# Editing a nanobody against the ribonuclease P protein component

The nanobody covers a patch of the ribonuclease P protein component where a helix runs into a loop, along with part of a neighboring helix. All structures and binding effects described here are computational predictions, with no experimental measurements behind them.

Target sequence: MLPAPHRLRDAGQYRAVLRNRRSGRAGGSLLVVQMIDADASGLAHPERVGPRVGFVVSKAVGNAVVRSRTKRVLRHLVRDELPRLDPSLDIVVRANPAIAGAGTDAVRAELQRMLTKAHKRIRTDDGVPRETASAGAER

Starting nanobody: QVQLQESGGGLVQPGGSLRLSCAASGFTSSIRAMRWYRQAPGEEREFVAFISDLADLINYADSVKGRFTISRDNGKNTLYLQMNSLKPEDTAVYFCVAQLGVDTQSWGQGTQVTVSS

In silico complex, binder last:
């Protein structure tokens, strides 16, 4: 279960991620990750304590039991990733139908890859994608 | 348990450079990400830079982009902040922070950076 301060709570928060032209988006066969830097101005947000995540699991994934299990698995896996995520991020994770038949290790591996790819694809105010830090390239 | 110690602060003229270091000790394998924060007198603490444990996720505050570079050594026990083109508004105590869990952090004691003529 994600702690309450780390959950997207309402449709407005979901739309702020999903409809933002500067969002970073990456997907594979099991899931799609889309995210924004919600603190683009750098100003303090007294209500924000870290990254926030919402989930989209449509009826195409399965019946109510399958969708509930899928959400539970995704919440668990995302909770494991929260400590390594940028605190200013708002993130939506969308399940693709194939996730219903996937093992947890496969979902975890794809989630990790998609989080990294989506983060690198977040665009700045002037439309330039984020870049990997120079630490690895220079060392 | 993780302990952090910052160093490399000091007095520098505008336009100058400093390199901050943060040495981590203890259970450093538990570190999932590291950050730099800063706090000027009478102000709230401000995010500066972020790097994940695999260095695949990196971000900067808009006020320091292009001037500051976060990095770490191959052993992942030392975090750095290269600070170029320093301005008086960069004057603050700089804190190193290790993220260990969702809401669990370890903080250094801070190192003073002063940018003045």
């Amino acid at each position: 279960m994600l702690p309450a301060p780390h959950r997207l709570r309402d449709a407005g928060q979901y739309r702020a991620v999903l409809r933002n032209r500067r969002s970073g988006r990456a997907g594979g066969s099991l899931l799609v990750v889309q995210m924004i830097d919600a603190d683009a101005s750098g100003l303090a947000h007294p209500e924000r304590v870290g990254p926030r995540v919402g989930f989209v699991v449509s009826k195409a994934v399965g019946n109510a039991v399958v969708r509930s299990r899928t959400k539970r698995v995704l919440r668990h896996l995302v909770r494991d990733e929260l400590p390594r995520l940028d605190p200013s991020l708002d993130i939506v994770v969308r399940a693709n139908p194939a996730i219903a038949g996937a093992g947890t290790d496969a979902v975890r591996a794809e989630l990790q890859r998609m989080l990294t790819k989506a983060h690198k694809r977040i665009r700045t105010d002037d439309g330039v994608p984020r870049e990997t830090a120079s630490a690895g390239a220079e060392r | 348990q993780v302990q952090l110690q910052e160093s490399g602060g000091g007095l520098v003229q505008p336009g100058g450079s400093l390199r901050l270091s943060c040495a981590a000790s203890g259970f450093t394998s538990s570190i999932r990400a590291m950050r730099w924060y800063r706090q000027a007198p009478g102000e709230e603490r401000e995010f500066v830079a972020f790097i994940s444990d695999l260095a695949d996720l990196i971000n900067y505050a808009d006020s320091v982009k292009g001037r500051f570079t976060i990095s770490r050594d191959n052993g992942k026990n030392t975090l750095y902040l290269q600070m170029n083109s320093l301005k008086p508004e960069d004057t603050a105590v700089y804190f190193c922070v290790a993220q260990l869990g969702v809401d669990t952090q370890s903080w250094g004691q801070g190192t003073q950076v002063t940018v003045s003529s």

Residues are numbered sequentially along each chain, without an antibody numbering scheme. The center of the target patch runs from Pro83 to Pro87, with Thr116 and His119 on the nearby helix. The binder's CDR1 lies against Pro83 and Arg84, CDR2 spreads from Arg84 across the loop to that helix, and CDR3 reaches His6, Leu82 and Pro83.

Each candidate is made from, and compared with, the best design so far, called the parent sequence.

## Arg32 to Phe and Ser52 to Asn

Given these edits, the candidate is expected to bind about as well as the parent sequence, which is retained. In CDR1, Phe32 keeps arginine's packing on target Pro83 and Arg84, shedding a like-charge pairing with Arg84 but also a hydrogen bond to the Asp80 backbone. In CDR2, Asn52 only grazes Arg84, as serine does. The pose shifts, and gains and losses may cancel: binder Ala33 bonds to the Pro83 backbone, while binder Asp56 loses its salt bridge to Arg84.

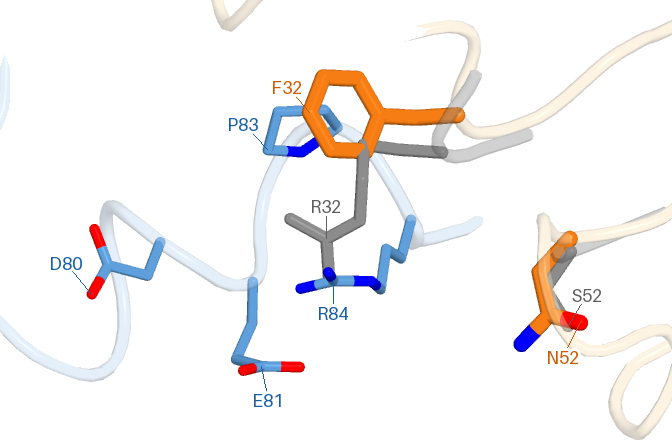
Arg32 to Phe and Ser52 to Asn near target Asp80, Pro83 and Arg84, with old side chains gray, new ones orange and target residues blue. Dashes in these pictures mark polar contacts in a single prediction; the text goes by what most predictions agree on, which may be fewer bonds.

## Arg32 to Pro, Ser52 to Arg and Val102 to Thr

If these edits are introduced, the predicted verdict is severe impairment, and no reliable binding pose emerges. Proline constrains the CDR1 backbone, Arg52 puts a positive charge near target Arg84, and Thr102 adds polarity where CDR3 rests on target His6, Leu82 and Pro83. Any of these could be responsible.

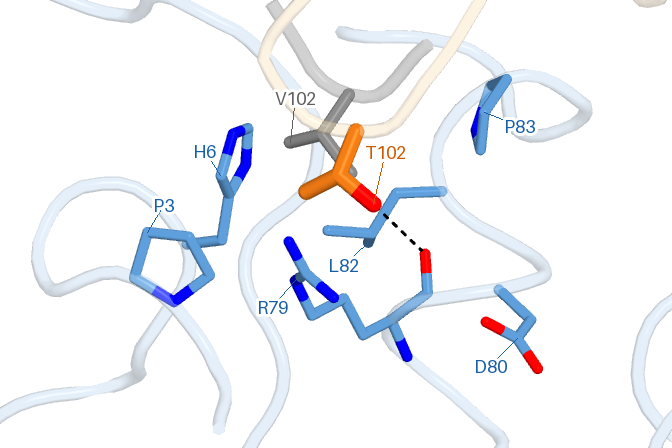
Val102 to Thr, with target His6, Leu82 and Pro83.

## Ser52 to Tyr and Leu54 to Trp

This candidate is predicted to associate with the target far less readily than the parent sequence. Both original CDR2 residues make only glancing contact with target Arg84. Large aromatic rings may crowd the loop, but without a dependable model of the complex that remains an inference.

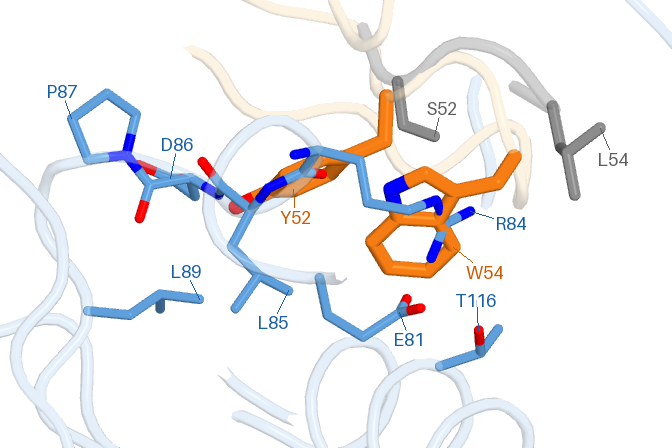
Ser52 to Tyr and Leu54 to Trp, laid onto the parent's pose near target Glu81, Arg84 and Leu85.

## Phe50 to Tyr, Ser52 to Gln and Asp53 to Trp

Calculations indicate that these CDR2 edits strongly disfavor complex formation, leaving the binder's placement uncertain. In the parent sequence, Phe50 lies across target Arg84 through Pro87, and Asp53 forms a salt bridge with Arg84. Tryptophan cannot supply that charge pairing, although the added hydroxyl at 50 or the longer side chain at 52 may also matter.

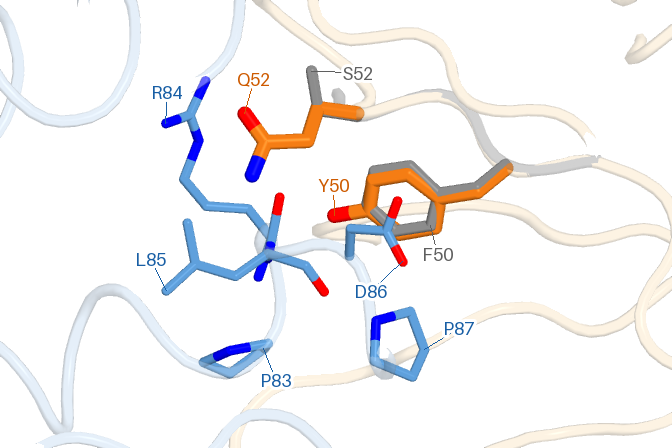
Phe50 to Tyr and Ser52 to Gln, laid onto the parent's pose beside target Arg84 through Pro87.

## Arg32 to Phe, Ala33 to Ser and Leu54 to Arg

This candidate may well bind more tightly, by prediction, and it becomes the parent sequence. Phe32 again covers target Pro83 and Arg84 without a competing positive charge. Ser33 keeps alanine's packing on Arg84 and adds hydrogen bonding to the Pro83 backbone. Arg54, however, brings its own charge near Arg84, and the shifted pose separates binder Asp56 from target Thr116. The CDR1 changes offer a plausible explanation, but no edit can be credited individually.

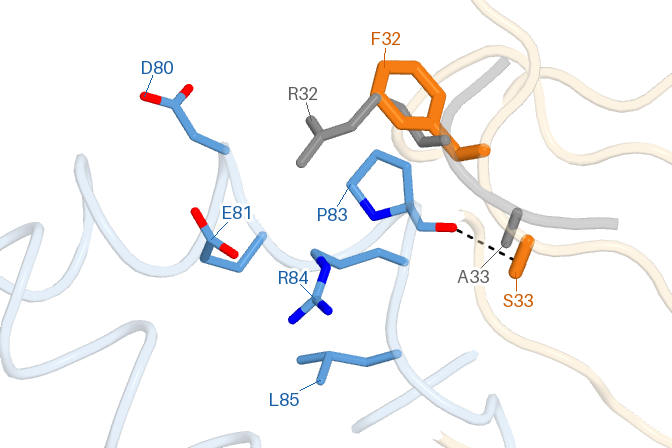
Arg32 to Phe and Ala33 to Ser, with target Asp80, Pro83 and Arg84.

## Ala55 to Met and Leu57 to Met

The computed call for this CDR2 pair is better binding, and both edits are carried forward. Position 55 has no persistent target contact before or after. Leu57 rests on target Thr116, His119 and Lys120, whereas the more flexible Met57 keeps His119 and reaches the nonpolar Leu85. Binder Arg54 now forms a salt bridge with target Glu81, and binder Asp56 regains Thr116, suggesting that the whole loop sits more comfortably.

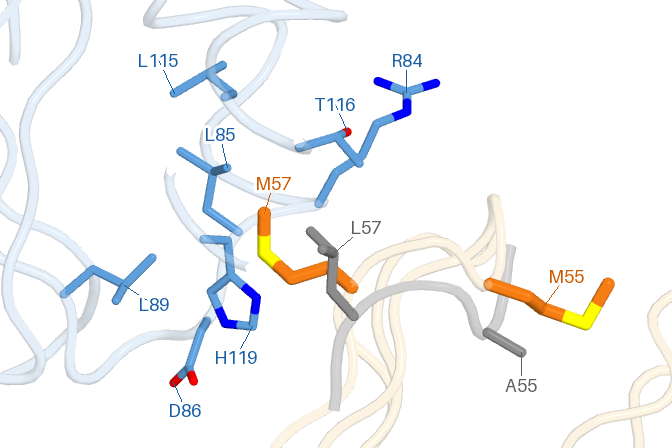
Leu57 to Met and Ala55 to Met, with target Leu85, Thr116 and His119.

## Asn59 to Ser

Given this edit, the candidate is expected to roughly equal the parent sequence in binding, so asparagine stays. At the end of CDR2, Asn59 hydrogen-bonds to target Asp37, Asp86 and Arg130, while the shorter serine keeps only Asp86. That bond may be sufficient, or the others may contribute little.

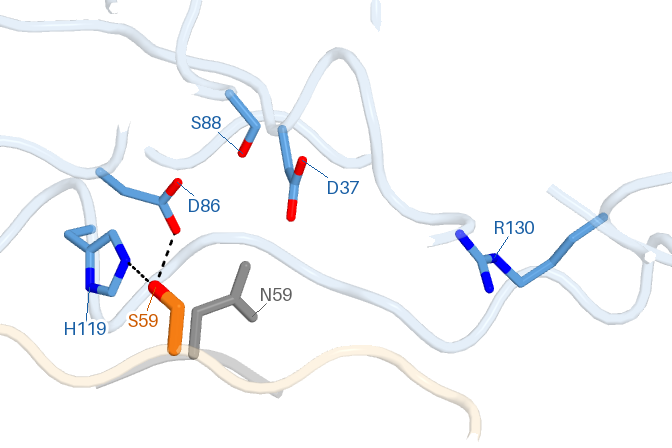
Asn59 to Ser, with target Asp37, Asp86 and Arg130.

## Phe32 to Trp and Arg35 to Val

With these edits, the predicted verdict is a large loss of binding, and the model finds no convincing pose. In the parent sequence, Phe32 covers target Pro83 and Arg84, and Arg35 leans on Pro87. Tryptophan may be too bulky, or valine too short to reach the proline; the pair cannot distinguish these possibilities.

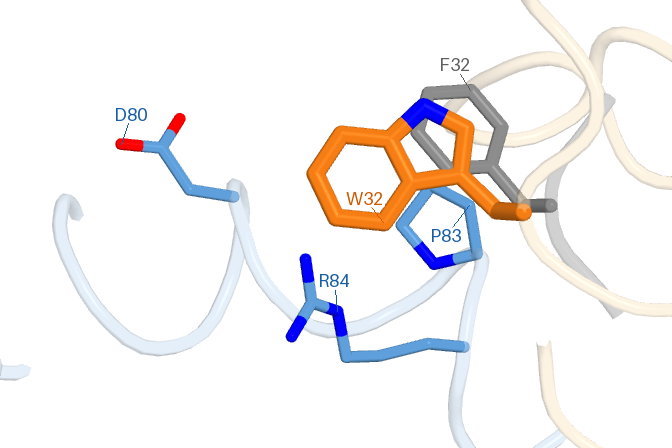
Phe32 to Trp, with target Asp80, Pro83 and Arg84.

## Phe32 to Val, Arg54 to Asn and Val102 to Asp

The modelled candidate associates far less readily than the parent sequence, and in a shifted pose. Val32 still touches target Pro83 and Arg84, but Asn54 loses the salt bridge to Glu81. Asp102 gives up valine's contacts with His6, Leu82 and Pro83. A carboxylate is a poor match for that largely nonpolar surface, which probably accounts for part of the loss.

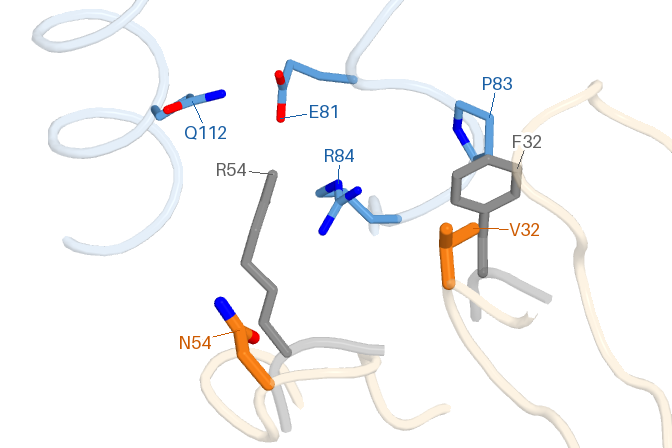
Phe32 to Val and Arg54 to Asn, with target Glu81, Pro83 and Arg84.

## Phe50 to Tyr, Arg54 to Lys and Gln99 to Leu

Calculations indicate that this combination heavily disfavors the complex, and they yield no trustworthy pose. The edits alter the binder's contacts with target Leu85 through Pro87 (Phe50), Glu81 (Arg54) and Pro83 (Gln99, in CDR3). Both candidates carrying Tyr50 so far fare badly, hinting that its hydroxyl fits poorly, though neither tests it alone.

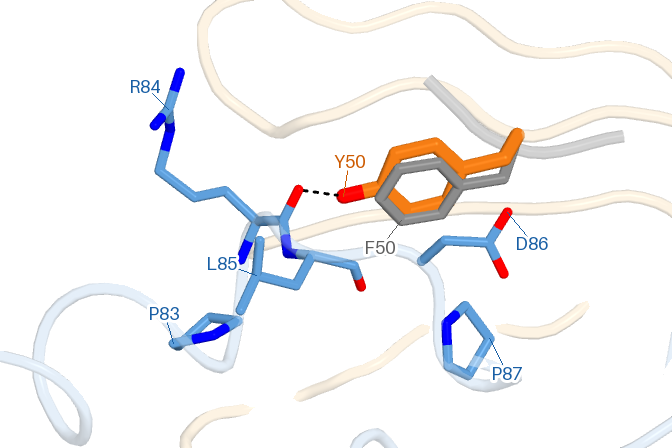
Phe50 to Tyr, with target Leu85, Asp86 and Pro87.

## Phe32 to Asp, Arg54 to Gln and Gln99 to Trp

Taken together, these edits are predicted to make binding much weaker, with no well-defined complex. Asp32 might seem a natural partner for target Arg84, but it removes the ring that covers Pro83. Gln54 cannot form a salt bridge with Glu81, and Trp99 adds bulk where glutamine already meets Pro83. Their separate costs are unknown.

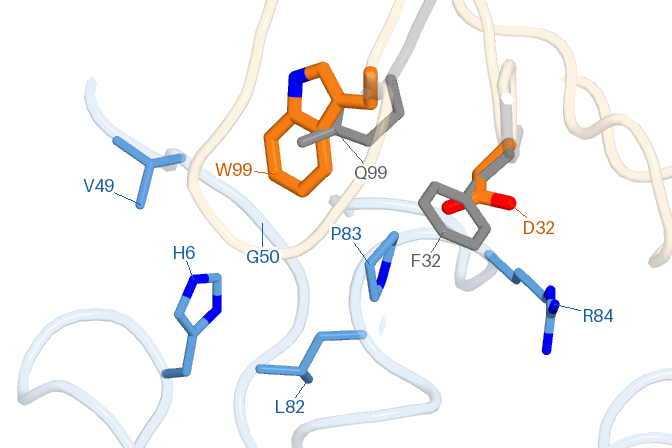
Gln99 to Trp and Phe32 to Asp, with target Leu82, Pro83 and Arg84.

## Ser52 to Asn

The computed call is better binding, and this candidate becomes the parent sequence. Serine only brushes target Arg84, whereas asparagine packs against it and hydrogen-bonds to its backbone. Binder Met57 also gains contact with target Asp86 and Leu89, although binder Ser33 loses some of its hold on Pro83 and Arg84. Here the edit is tested alone. In the first candidate Asn52 makes no such bond, so its benefit appears to depend on the surrounding residues.

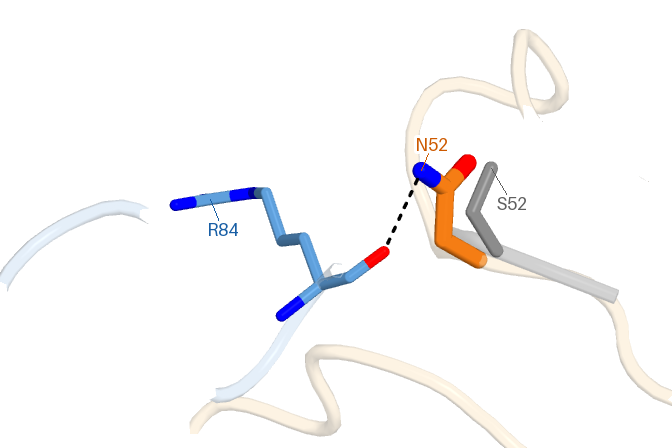
Ser52 to Asn, with target Arg84.

## Phe32 to Lys, Arg54 to Lys and Leu100 to Val

Given these edits, the candidate is expected to fall short of the parent sequence in binding. Lys32 preserves packing on target Pro83 and Arg84 but puts a positive charge beside the latter. Lys54 also lies against Arg84 and lacks arginine's salt bridge to Glu81. In CDR3, Val100 merely skims Pro83, where leucine has no lasting contact. Poorer charge matching is the likely cause.

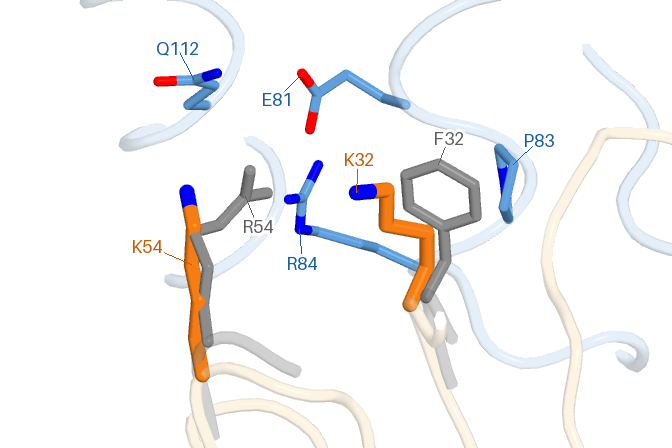
Arg54 to Lys and Phe32 to Lys, with target Glu81, Pro83 and Arg84.

## Ser33 to Trp and Arg54 to Thr

If this pair is introduced, the predicted verdict is marked impairment. Trp33 keeps hydrogen bonding to the target's Pro83 backbone, adds the Leu85 backbone and packs on Arg84 and Pro87. Thr54 trades the Glu81 salt bridge for a hydrogen bond to Arg84, and binder Asn52 loses its hold on Arg84. The new contacts apparently fail to make up for those lost.

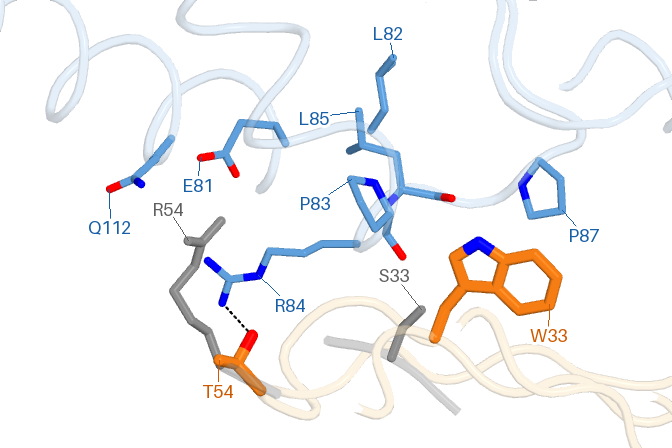
Ser33 to Trp and Arg54 to Thr, with target Glu81, Pro83, Arg84 and Pro87.

## Arg54 to Thr, Ile58 to Met and Val102 to Phe

This candidate is predicted to associate much less readily than the parent sequence. Met58 keeps isoleucine's contact with target Ala133. Phe102 retains Leu82 but leaves Pro83 for Pro3 and Arg79. As in the preceding candidate, Thr54 bonds to Arg84 in place of Glu81, and binder Asn52 loses its backbone hydrogen bond. The repeated pattern casts suspicion on Thr54 without isolating it.

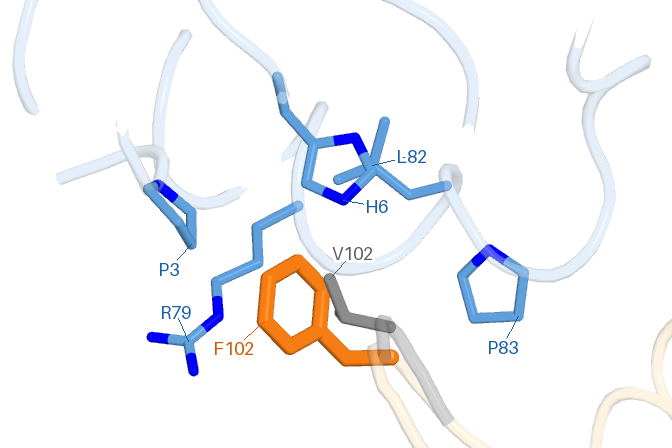
Val102 to Phe, with target Pro3, Arg79, Leu82 and Pro83.

## Met57 to Gln, Ile58 to Asn and Asp103 to Val

Calculations indicate that these edits sharply disfavor complex formation, and no credible pose is found. Polar amides replace the side chains that rest on target Leu85, Asp86, Leu89 and His119 (Met57) and on Ala133 (Ile58). In CDR3, valine cannot reproduce aspartate's hydrogen bond to target His6. Each edit plausibly removes something useful.

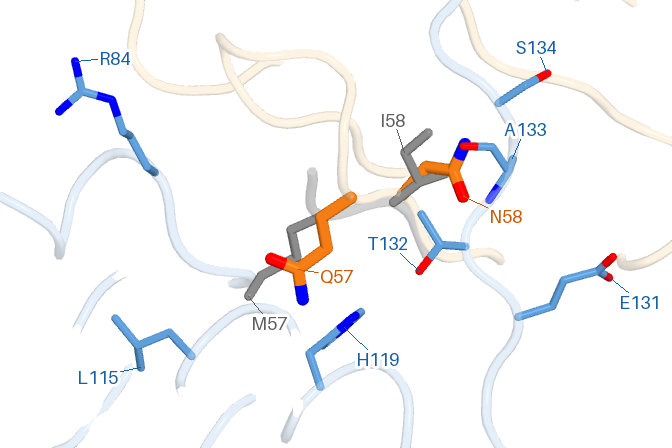
Met57 to Gln and Ile58 to Asn, laid onto the parent's pose near target Leu115, His119 and Ala133.

## The resulting design

The best design overall carries Arg32 to Phe, Ala33 to Ser, Ser52 to Asn, Leu54 to Arg, Ala55 to Met and Leu57 to Met. It is predicted to bind far better than the starting nanobody, with a confidently modelled interface.

Final nanobody: QVQLQESGGGLVQPGGSLRLSCAASGFTSSIFSMRWYRQAPGEEREFVAFINDRMDMINYADSVKGRFTISRDNGKNTLYLQMNSLKPEDTAVYFCVAQLGVDTQSWGQGTQVTVSS

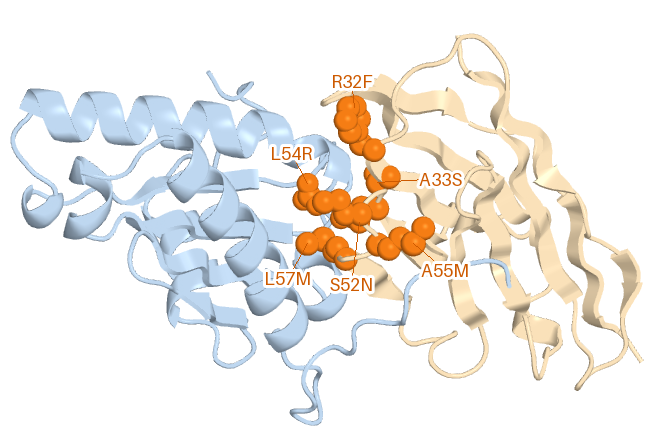
The final complex, with the target pale blue, the binder pale orange and side chains that differ from the start as orange spheres.

## What this target wants from a binder

The predictions favor a binder that covers target Pro83 through Pro87 and hydrogen-bonds to the backbone there. In the binder, that means uncharged rings at 32 and 50, a small polar residue at 33 and asparagine at 52. Asp53 pairs with target Arg84, and Arg54 with target Glu81. A flexible nonpolar side chain at 57 spans the target's Leu85, Leu89 and His119, and a compact one at 102 meets Leu82 and Pro83. Around the edge, binder Asp56 and Asp103 bond to target Thr116 and His6, while position 59 accepts either asparagine or serine.

The predictions argue against added bulk at binder positions 32, 33, 50 and 52, charge at 32, polar residues at 57 and 102, and losing the reach of Arg54 to Glu81. These cautions come from combined edits, so they are less certain than the results for Asn52 and Ser59, each of which is tested alone.